Designing an antibody Fv against a nitrite reductase small subunit

The target is the small subunit of a bacterial NADH-dependent nitrite reductase: MAWYKITEVESIPSMGSRIVKIGEIEIAIFKTKDGSIFAINNICPHKQGKLSEGLVHENVVTCPLHNWDVDLASGEALGNDSGCTNVYESKIEDGLVYLNFITK

The starting Fv (heavy chain H: and light chain L:, each numbered sequentially; target residues take no prefix): VH: QVQLVQSGAEVKKPGASVKVSCKASGYTSTLNGFHWVRQAPGQGLEWMGYIEPDRDDASYHQNFKDRVTMTRDTSISTAYMELSRLRSDDTAVYYCARDLIIEGVIIPGLIWGQGTTVTVSS VL: DIVMSQSPSSLSASVGDRVTITCKSSQSVLFSLVGQNALAWYQQKPGKSPKLLIYWASTRASGVPDRFSGSGSGTDFTLTISSLQPEDFATYYCQQEYSDVTFGQGTKLEIK

Modelled complex:
């Protein structure tokens, strides 16, 4: 598995996020209250909103454009509509966040 | 600006060992691991291995597996490559190289040190 | 190992020429989750370390002139120099980083 070291966990604001760019793709890396890390594509399932600009609460982010709730673990829109954004496997080792981009 | 600065040239006899250092500077964020690549005179680039940034674990190419040791000292952002039981055909320029992340942008291509010439002759 | 095969092994060209160099990998180097190919191109002049030109197959590294471009996906990749300059005569290497690292054997670009 190809693990890329991204950033220090401490650099990610609690109940907030940081953006990582890979070519034209933006990945939002969220930190929840318990220190858990979730990496998802920054584009809301509506294809326009940026999840990194949303409100994080529990394990959910509320997209600012249409107030969609997106589950941080699955990338799935919650409530009445369906939609999904990509999620990326992440880990924390020695205070550092790593991401994996391989589909196996 | 990211820079990789390697230790100076070495002249060794067959059977000896050489340890080359590589210090990273100019980074503003997290570090990826260090690759080691050598180039014999007039030849192409030969990947020797890679040391993980935060694990005491290295991946060595099969051709070097029994003679190379790669280590790092994270406190000074320095990587080391030691090649033992040197032969005359180990005469080469040894490069360190690494991927980097600048301000949250992943750049997977390698940034190279200046190279360390190792000459093995009796 | 993923084998990287470059073509041609050498070529002669004049200043102002358009040059293409190809690189084929023995298997796909595409990271499908992010739609990016783990493929880079390097320029190396005699006595110097390699210099990164292109990463993610088509993204120019900082400070690299617009005449350099990369294209391709999966297993087939091309480096193009649209109008050769005197400083472009060098050896060019492709490199994959999908699984470990392997380099193409190099393409030497000489002045005609």
């Amino acid at each position: 598995m190809a693990w890329y070291k991204i950033t220090e966990v401490e650099s990610i604001p609690s109940m907030g996020s940081r953006i990582v760019k890979i070519g034209e793709i933006e990945i939002a890396i969220f930190k929840t209250k318990d220190g858990s890390i979730f990496a998802i594509n920054n584009i809301c399932p509506h294809k326009q909103g940026k999840l990194s600009e949303g409100l994080v609460h529990e394990n959910v982010v509320t997209c600012p454009l249409h107030n969609w709730d997106v589950d941080l673990a699955s990338g799935e829109a919650l409530g009445n509509d369906s939609g999904c954004t990509n999620v990326y496997e992440s880990k924390i080792e020695d205070g550092l966040v790593y991401l994996n981009f391989i589909t196996k | 600006q990211v820079q990789l600065v390697q230790s100076g040239a070495e002249v060794k006899k067959p059977g000896a060992s050489v340890k080359v250092s590589c210090k990273a500077s100019g980074y503003t964020s997290t570090l990826n691991g260090f690759h080691w690549v050598r180039q014999a005179p007039g030849q192409g680039l030969e990947w020797m291995g890679y040391i993980e940034p935060d694990r005491d674990d290295a991946s060595y190419h099969q051709n070097f597996k029994d003679r190379v040791t790669m280590t790092r000292d994270t406190s000074i952002s320095t990587a080391y490559m030691e090649l033992s039981r040197l032969r005359s055909d180990d005469t080469a320029v040894y490069y360190c190289a690494r991927d980097l992340i600048i301000e949250g942008v992943i750049i997977p291509g390698l940034i190279w040190g200046q190279g360390t010439t190792v000459t093995v002759s009796s | 190992d993923i084998v990287m095969s470059q073509s041609p092994s050498s070529l002669s060209a004049s200043v102002g020429d358009r040059v293409t160099i190809t690189c084929k990998s023995s298997q796909s180097v595409l990271f499908s989750l992010v739609g990016q190919n783990a493929l880079a191109w390097y320029q190396q002049k005699p006595g110097k370390s390699p210099k990164l030109l292109i990463y993610w197959a088509s993204t120019r590294a900082s400070g690299v002139p617009d005449r350099f471009s990369g294209s391709g996906s999966g297993t087939d990749f091309t480096l193009t120099i649209s109008s050769l300059q005197p400083e472009d005569f060098a050896t060019y290497y492709c490199q994959q980083e999908y699984s470990d690292v392997t380099f193409g054997q190099g393409t030497k670009l000489e002045i005609k």

All structures and all effects on binding described here are computed, not measured.

1. With L:E97M, the binder's predicted hold on the target tightens. The glutamate in CDR-L3 only grazes Y4, whereas the methionine hydrogen-bonds to it through its backbone. An uncharged side chain may let the loop settle closer. This mutant becomes the incumbent, the design on which further swaps are made.

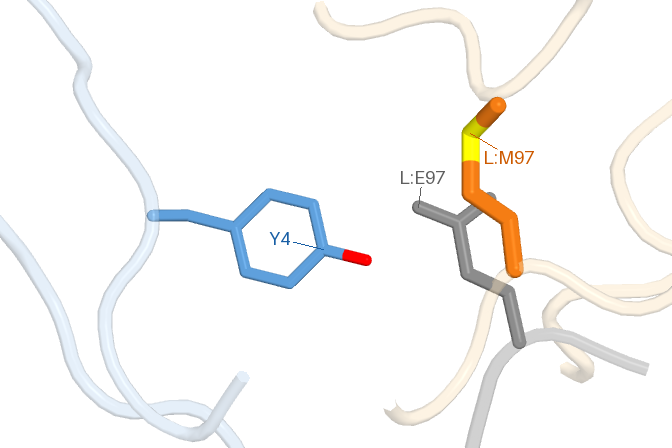
L:E97M beside Y4, with the old side chain gray, the new one orange and target residues blue. In every panel, a dashed line is a polar contact in that particular model; the text follows the consensus of the predictions, so the two can differ.

2. For this binder, L:S32K is predicted to hinder binding. The CDR-L1 serine hydrogen-bonds to the backbone and side chain of T103; lysine gives up those bonds and merely brushes F101. A small hydroxyl probably fits here better than a long, charged chain. The incumbent stays.

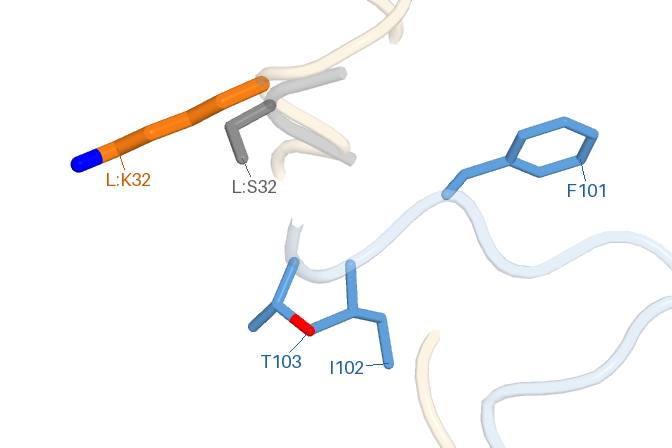
L:S32K with F101, I102 and T103.

3. Computed against the incumbent, H:R55D with L:L33T is strongly negative for binding. In the incumbent, H:R55 hydrogen-bonds to target Y98, and L:L33 lies against Y88, F101, I102 and T103. The mutant cannot be placed reliably on the target, so contacts cannot explain the loss or assign blame. Both swaps are dropped.

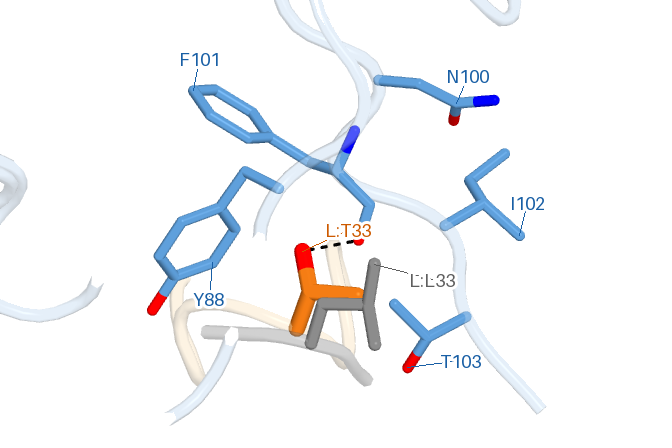
L:L33T with Y88, F101, I102 and T103.

4. In simulations of the complex, the L:L33D mutant is predicted to bind less favorably than the incumbent. Aspartate keeps most of the leucine's contacts and adds a hydrogen bond to T103, but loses I102; the salt bridge from H:E103 to R18 also goes. Placing a charge between Y88 and F101 likely costs more than the new bond repays. Leucine stays.

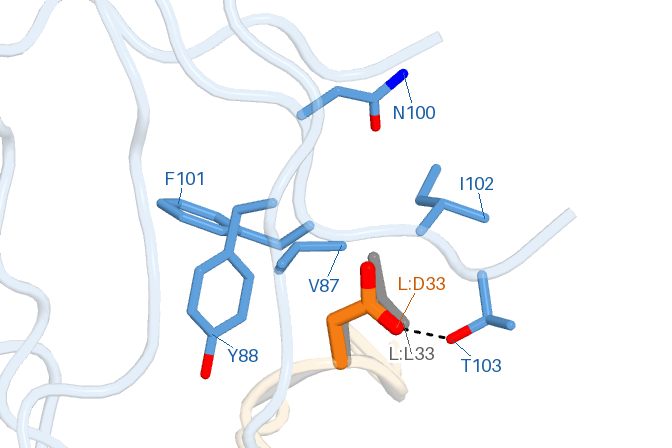
L:L33D among Y88, F101, I102 and T103.

5. By prediction, L:F31Y appears to boost binding. The ring still rests on Y4, F101 and I102, and the added hydroxyl hydrogen-bonds to Y4 and the backbone of M1. The gain plausibly comes from adding polar bonds without sacrificing packing. Elsewhere, H:Y50 meets M1, and H:R55 trades target Y98 for a salt bridge with E93. This is the new incumbent.

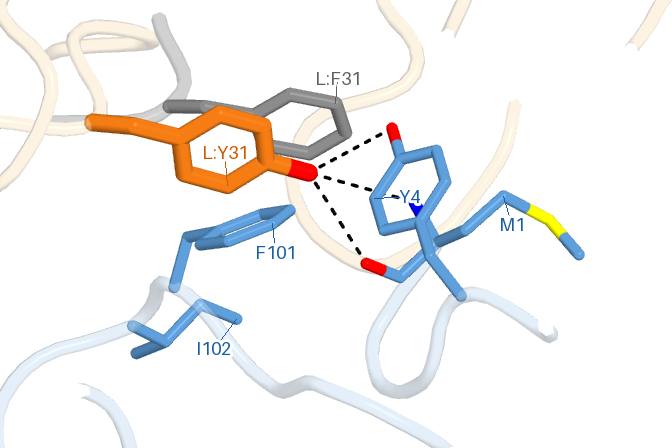
L:F31Y with M1, Y4, F101 and I102.

6. With H:D99T and L:Y98D, the modelled grip loosens. H:D99 has only a faint touch on M1 to lose. L:Y98 pairs its backbone with that of M1 and covers I102; aspartate still reaches M1 but leaves I102. The binder also shifts, breaking the backbone bond between H:G104 and K21. The two effects are not separated, and neither swap is kept.

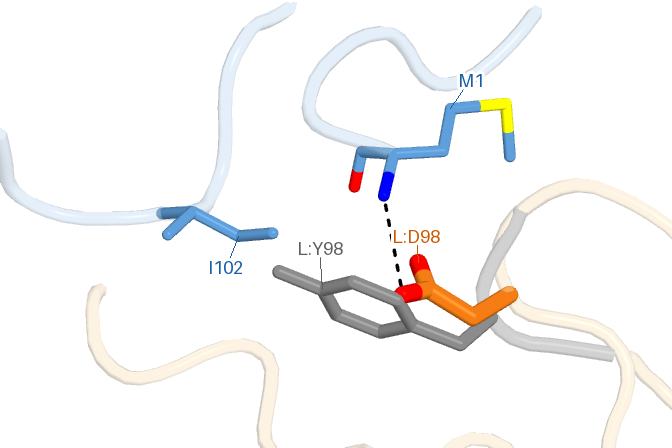
L:Y98D with M1 and I102, the old binder overlaid on the new pose.

7. H:E52P is predicted to be binding-neutral. Proline removes a CDR-H2 salt bridge with K5 and makes no lasting contact itself, while neighboring H:P53 settles against that lysine. Either the bridge is worth little or the new packing offsets it. The incumbent stands.

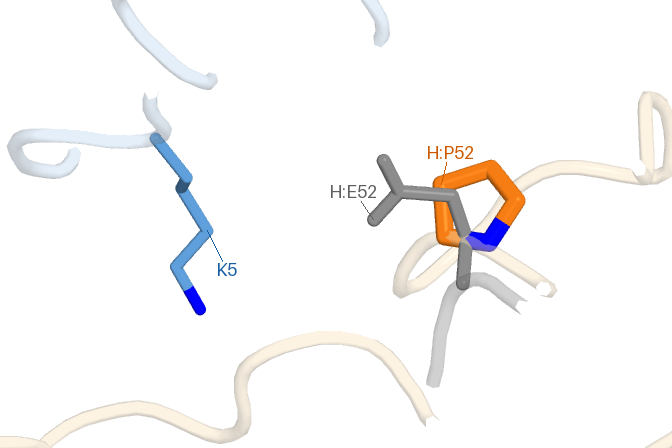
H:E52P beside K5.

8. Set against the incumbent, L:Y98E computes as negative for binding. Glutamate only skims I102 and K104, giving up the tyrosine's packing and its backbone bond with M1. H:Y50, L:Y31 and L:M97 also lose contacts with M1, which suggests that the tyrosine helps position the target's N-terminus. The swap is discarded.

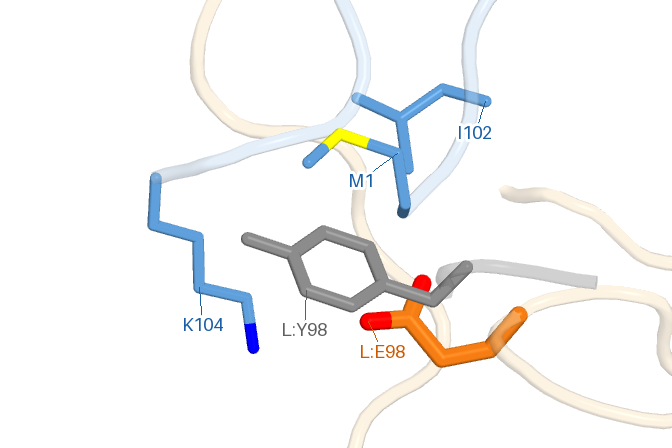
L:Y98E with M1, I102 and K104.

9. In the modelled complex, the L:Y98N mutant is expected to bind less favorably than the incumbent. Asparagine hardly reaches I102, and contacts with M1 again fall away, although L:L33 gains packing. Since a neutral replacement also suffers, the missing ring is a likelier cause than charge alone. Tyrosine stays.

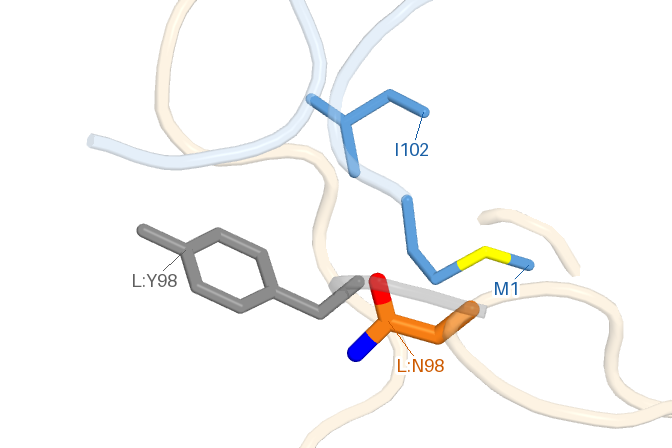
L:Y98N with M1 and I102.

10. In the calculation, H:G104Y appears neutral. The CDR-H3 backbone bond with K21 survives, and the new ring spreads over I6, T7, R18 and V20, hydrogen-bonding to T7. However, H:I106 loses I6, and H:Y50 and L:Y31 lose M1. Gains and losses may cancel, and the incumbent keeps its glycine.

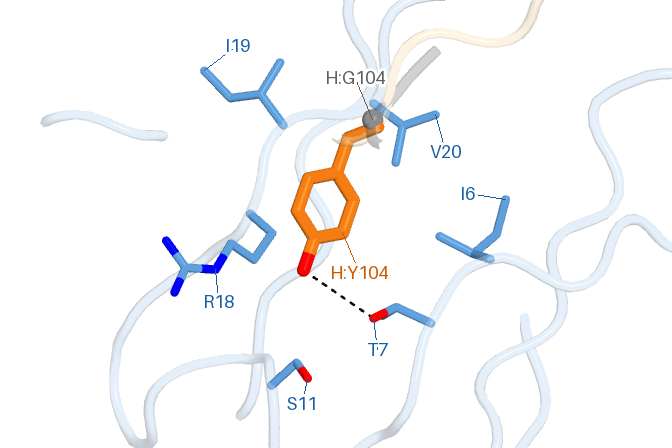
H:G104Y with I6, T7, R18 and V20.

11. With H:S29F and H:L31D, the predicted hold tightens. In CDR-H1, neither serine nor phenylalanine at H:29 keeps a target contact. At H:31, leucine's packing against K5 and L96 gives way to a hydrogen bond from the aspartate's backbone to K5. An acid may suit that lysine's surroundings, but the contacts do not clearly explain the gain or credit either swap. Both enter the incumbent.

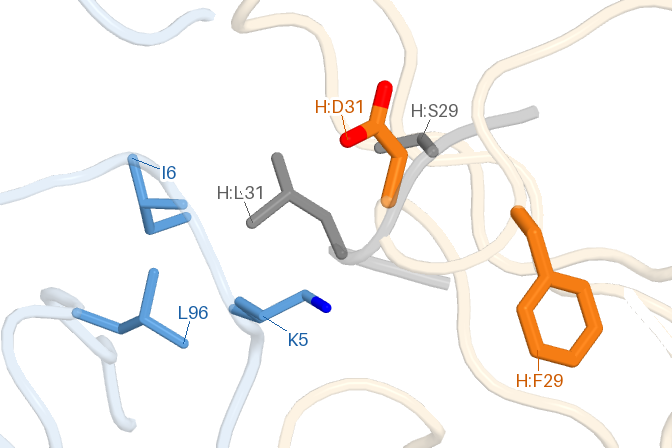
H:L31D and H:S29F with K5, I6 and L96.

12. L:V34S is expected to hinder binding. Valine spans I22 and Y88, while serine reaches only I22, and H:I106 loses its own contact with I22. This hydrophobic patch seems to prefer a branched, nonpolar side chain to a hydroxyl. Valine is retained.

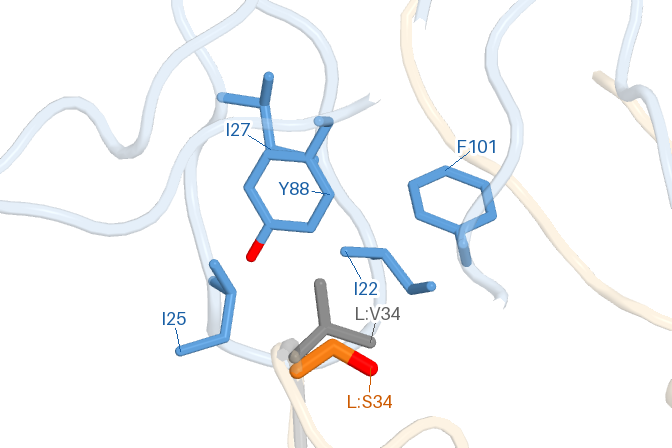
L:V34S with I22, Y88 and F101.

13. Computed against the incumbent, H:R55E with L:S32T is flat for binding. Arginine's salt bridges with E93 and D94 give way to an acid facing acids, while threonine, like serine in this incumbent, just grazes T103. The bridges may matter little, or new packing of H:I101 on I6 and H:V105 on K21 may compensate. Neither swap is carried forward.

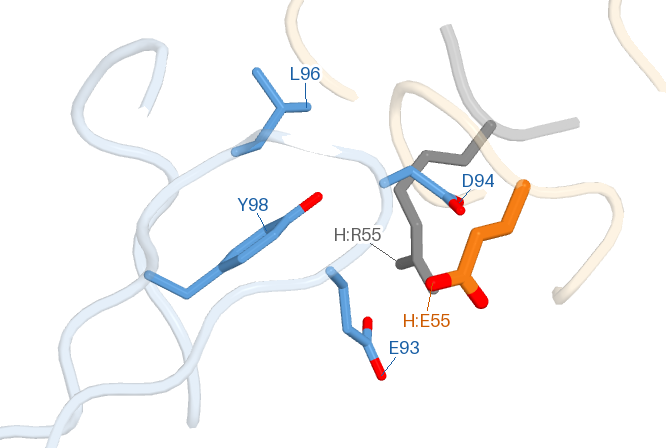
H:R55E with target E93, D94, L96 and Y98.

14. In simulations, the mutant carrying L:M97D and L:S99D is predicted to bind far less favorably than the incumbent. Methionine's packing and backbone bond with M1 vanish, leaving faint contact with A2 and Y4; L:99 is marginal before and after. H:Y50 and L:Y31 lose M1 too. The earlier gain on replacing L:E97 suggests that acids suit L:97 poorly, though L:S99D may share the blame. Both are rejected.

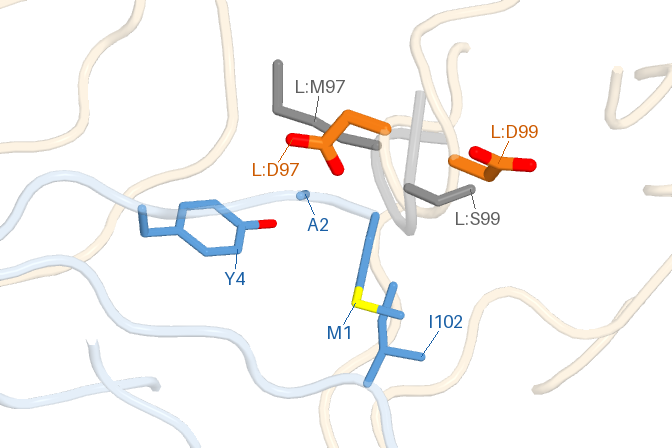
L:M97D and L:S99D with M1, A2, Y4 and I102.

15. By prediction, H:D54K appears neutral. Aspartate forms a salt bridge with K5; lysine instead pairs with E8 and leans on L96. With both charges within reach on the target, one bridge can apparently replace another. The incumbent is unchanged.

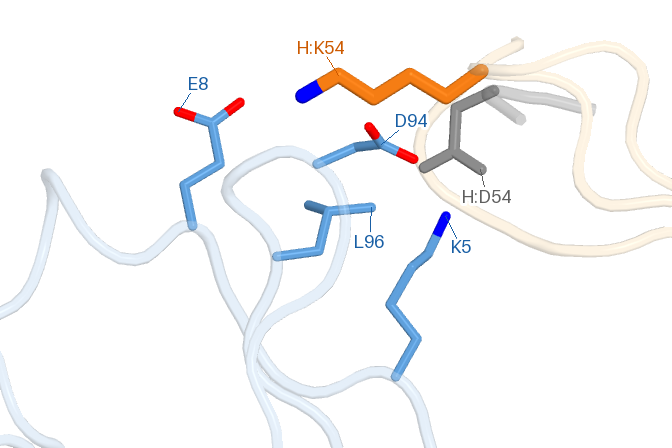
H:D54K with K5, E8 and L96.

16. With H:I106F and L:S99I, the computed hold loosens sharply. In the incumbent, H:I106 nestles among Y4, I6, V20, I22 and F101 and pairs its backbone with K21, while L:S99 is peripheral. No trustworthy arrangement emerges for the mutant. Phenylalanine may overfill the pocket, but no contacts confirm this, and L:S99I could contribute. Neither is adopted.

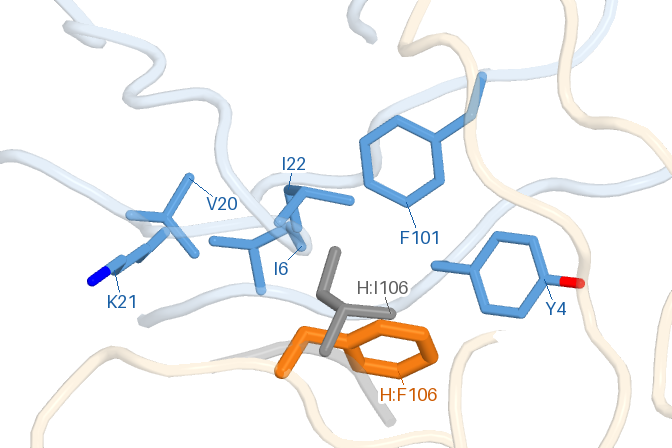
H:I106F among Y4, I6, V20, K21, I22 and F101.

17. For this binder, H:Y50P with H:E52D is predicted to hinder binding. Aspartate forms a salt bridge with K5, which the glutamate now scarcely reaches, but proline abandons the tyrosine's contact with M1. H:D31 and L:Y98 also lose backbone bonds, although L:S99 gains one with M1. Because H:52 tolerated proline earlier, H:Y50P is the likelier cause, though it is not tested alone. The incumbent stays.

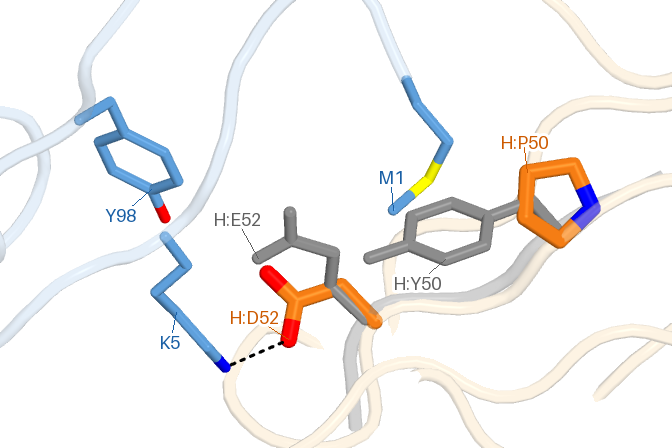
H:E52D and H:Y50P with target M1, K5 and Y98.

The best design is mutant 11, carrying L:E97M, L:F31Y, H:S29F and H:L31D. It is predicted to bind far better than the start, with a confidently modelled interface: VH: QVQLVQSGAEVKKPGASVKVSCKASGYTFTDNGFHWVRQAPGQGLEWMGYIEPDRDDASYHQNFKDRVTMTRDTSISTAYMELSRLRSDDTAVYYCARDLIIEGVIIPGLIWGQGTTVTVSS VL: DIVMSQSPSSLSASVGDRVTITCKSSQSVLYSLVGQNALAWYQQKPGKSPKLLIYWASTRASGVPDRFSGSGSGTDFTLTISSLQPEDFATYYCQQMYSDVTFGQGTKLEIK

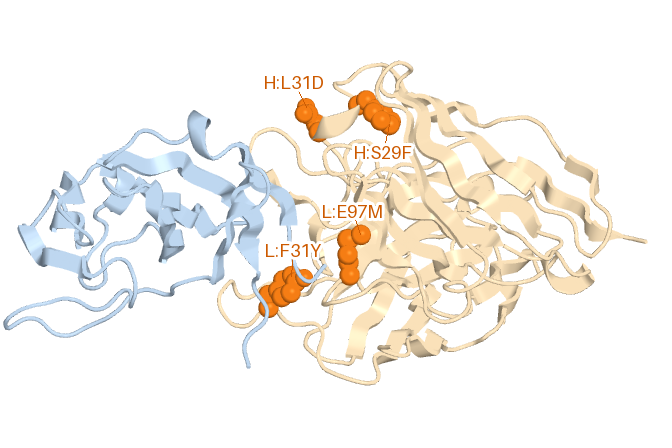
The final complex, target pale blue and binder pale orange, with side chains that differ from the start as orange spheres.

The predictions favor a binder that covers the target's hydrophobic surface and holds its N-terminus. Aliphatic side chains serve the first purpose: isoleucine at H:106 among Y4, I6, V20, I22 and F101, leucine at L:33 against Y88, and valine at L:34 across I22 and Y88. Backbone bonds from H:104 and H:106 to K21 secure CDR-H3 alongside. Around M1, Y4 and I102, the models favor tyrosine at L:31 for both packing and hydrogen bonding, methionine at L:97, tyrosine at L:98 and probably tyrosine at H:50. H:F29 and H:D31 are favored as a pair.

The predictions argue against acids at L:33, L:97 and L:98, small polar replacements at L:34 and L:98, lysine at L:32 and, tentatively, extra bulk at H:106. Salt bridges from H:52, H:54 and H:55 look negotiable, and a large ring at H:104 adds contact without predicted benefit.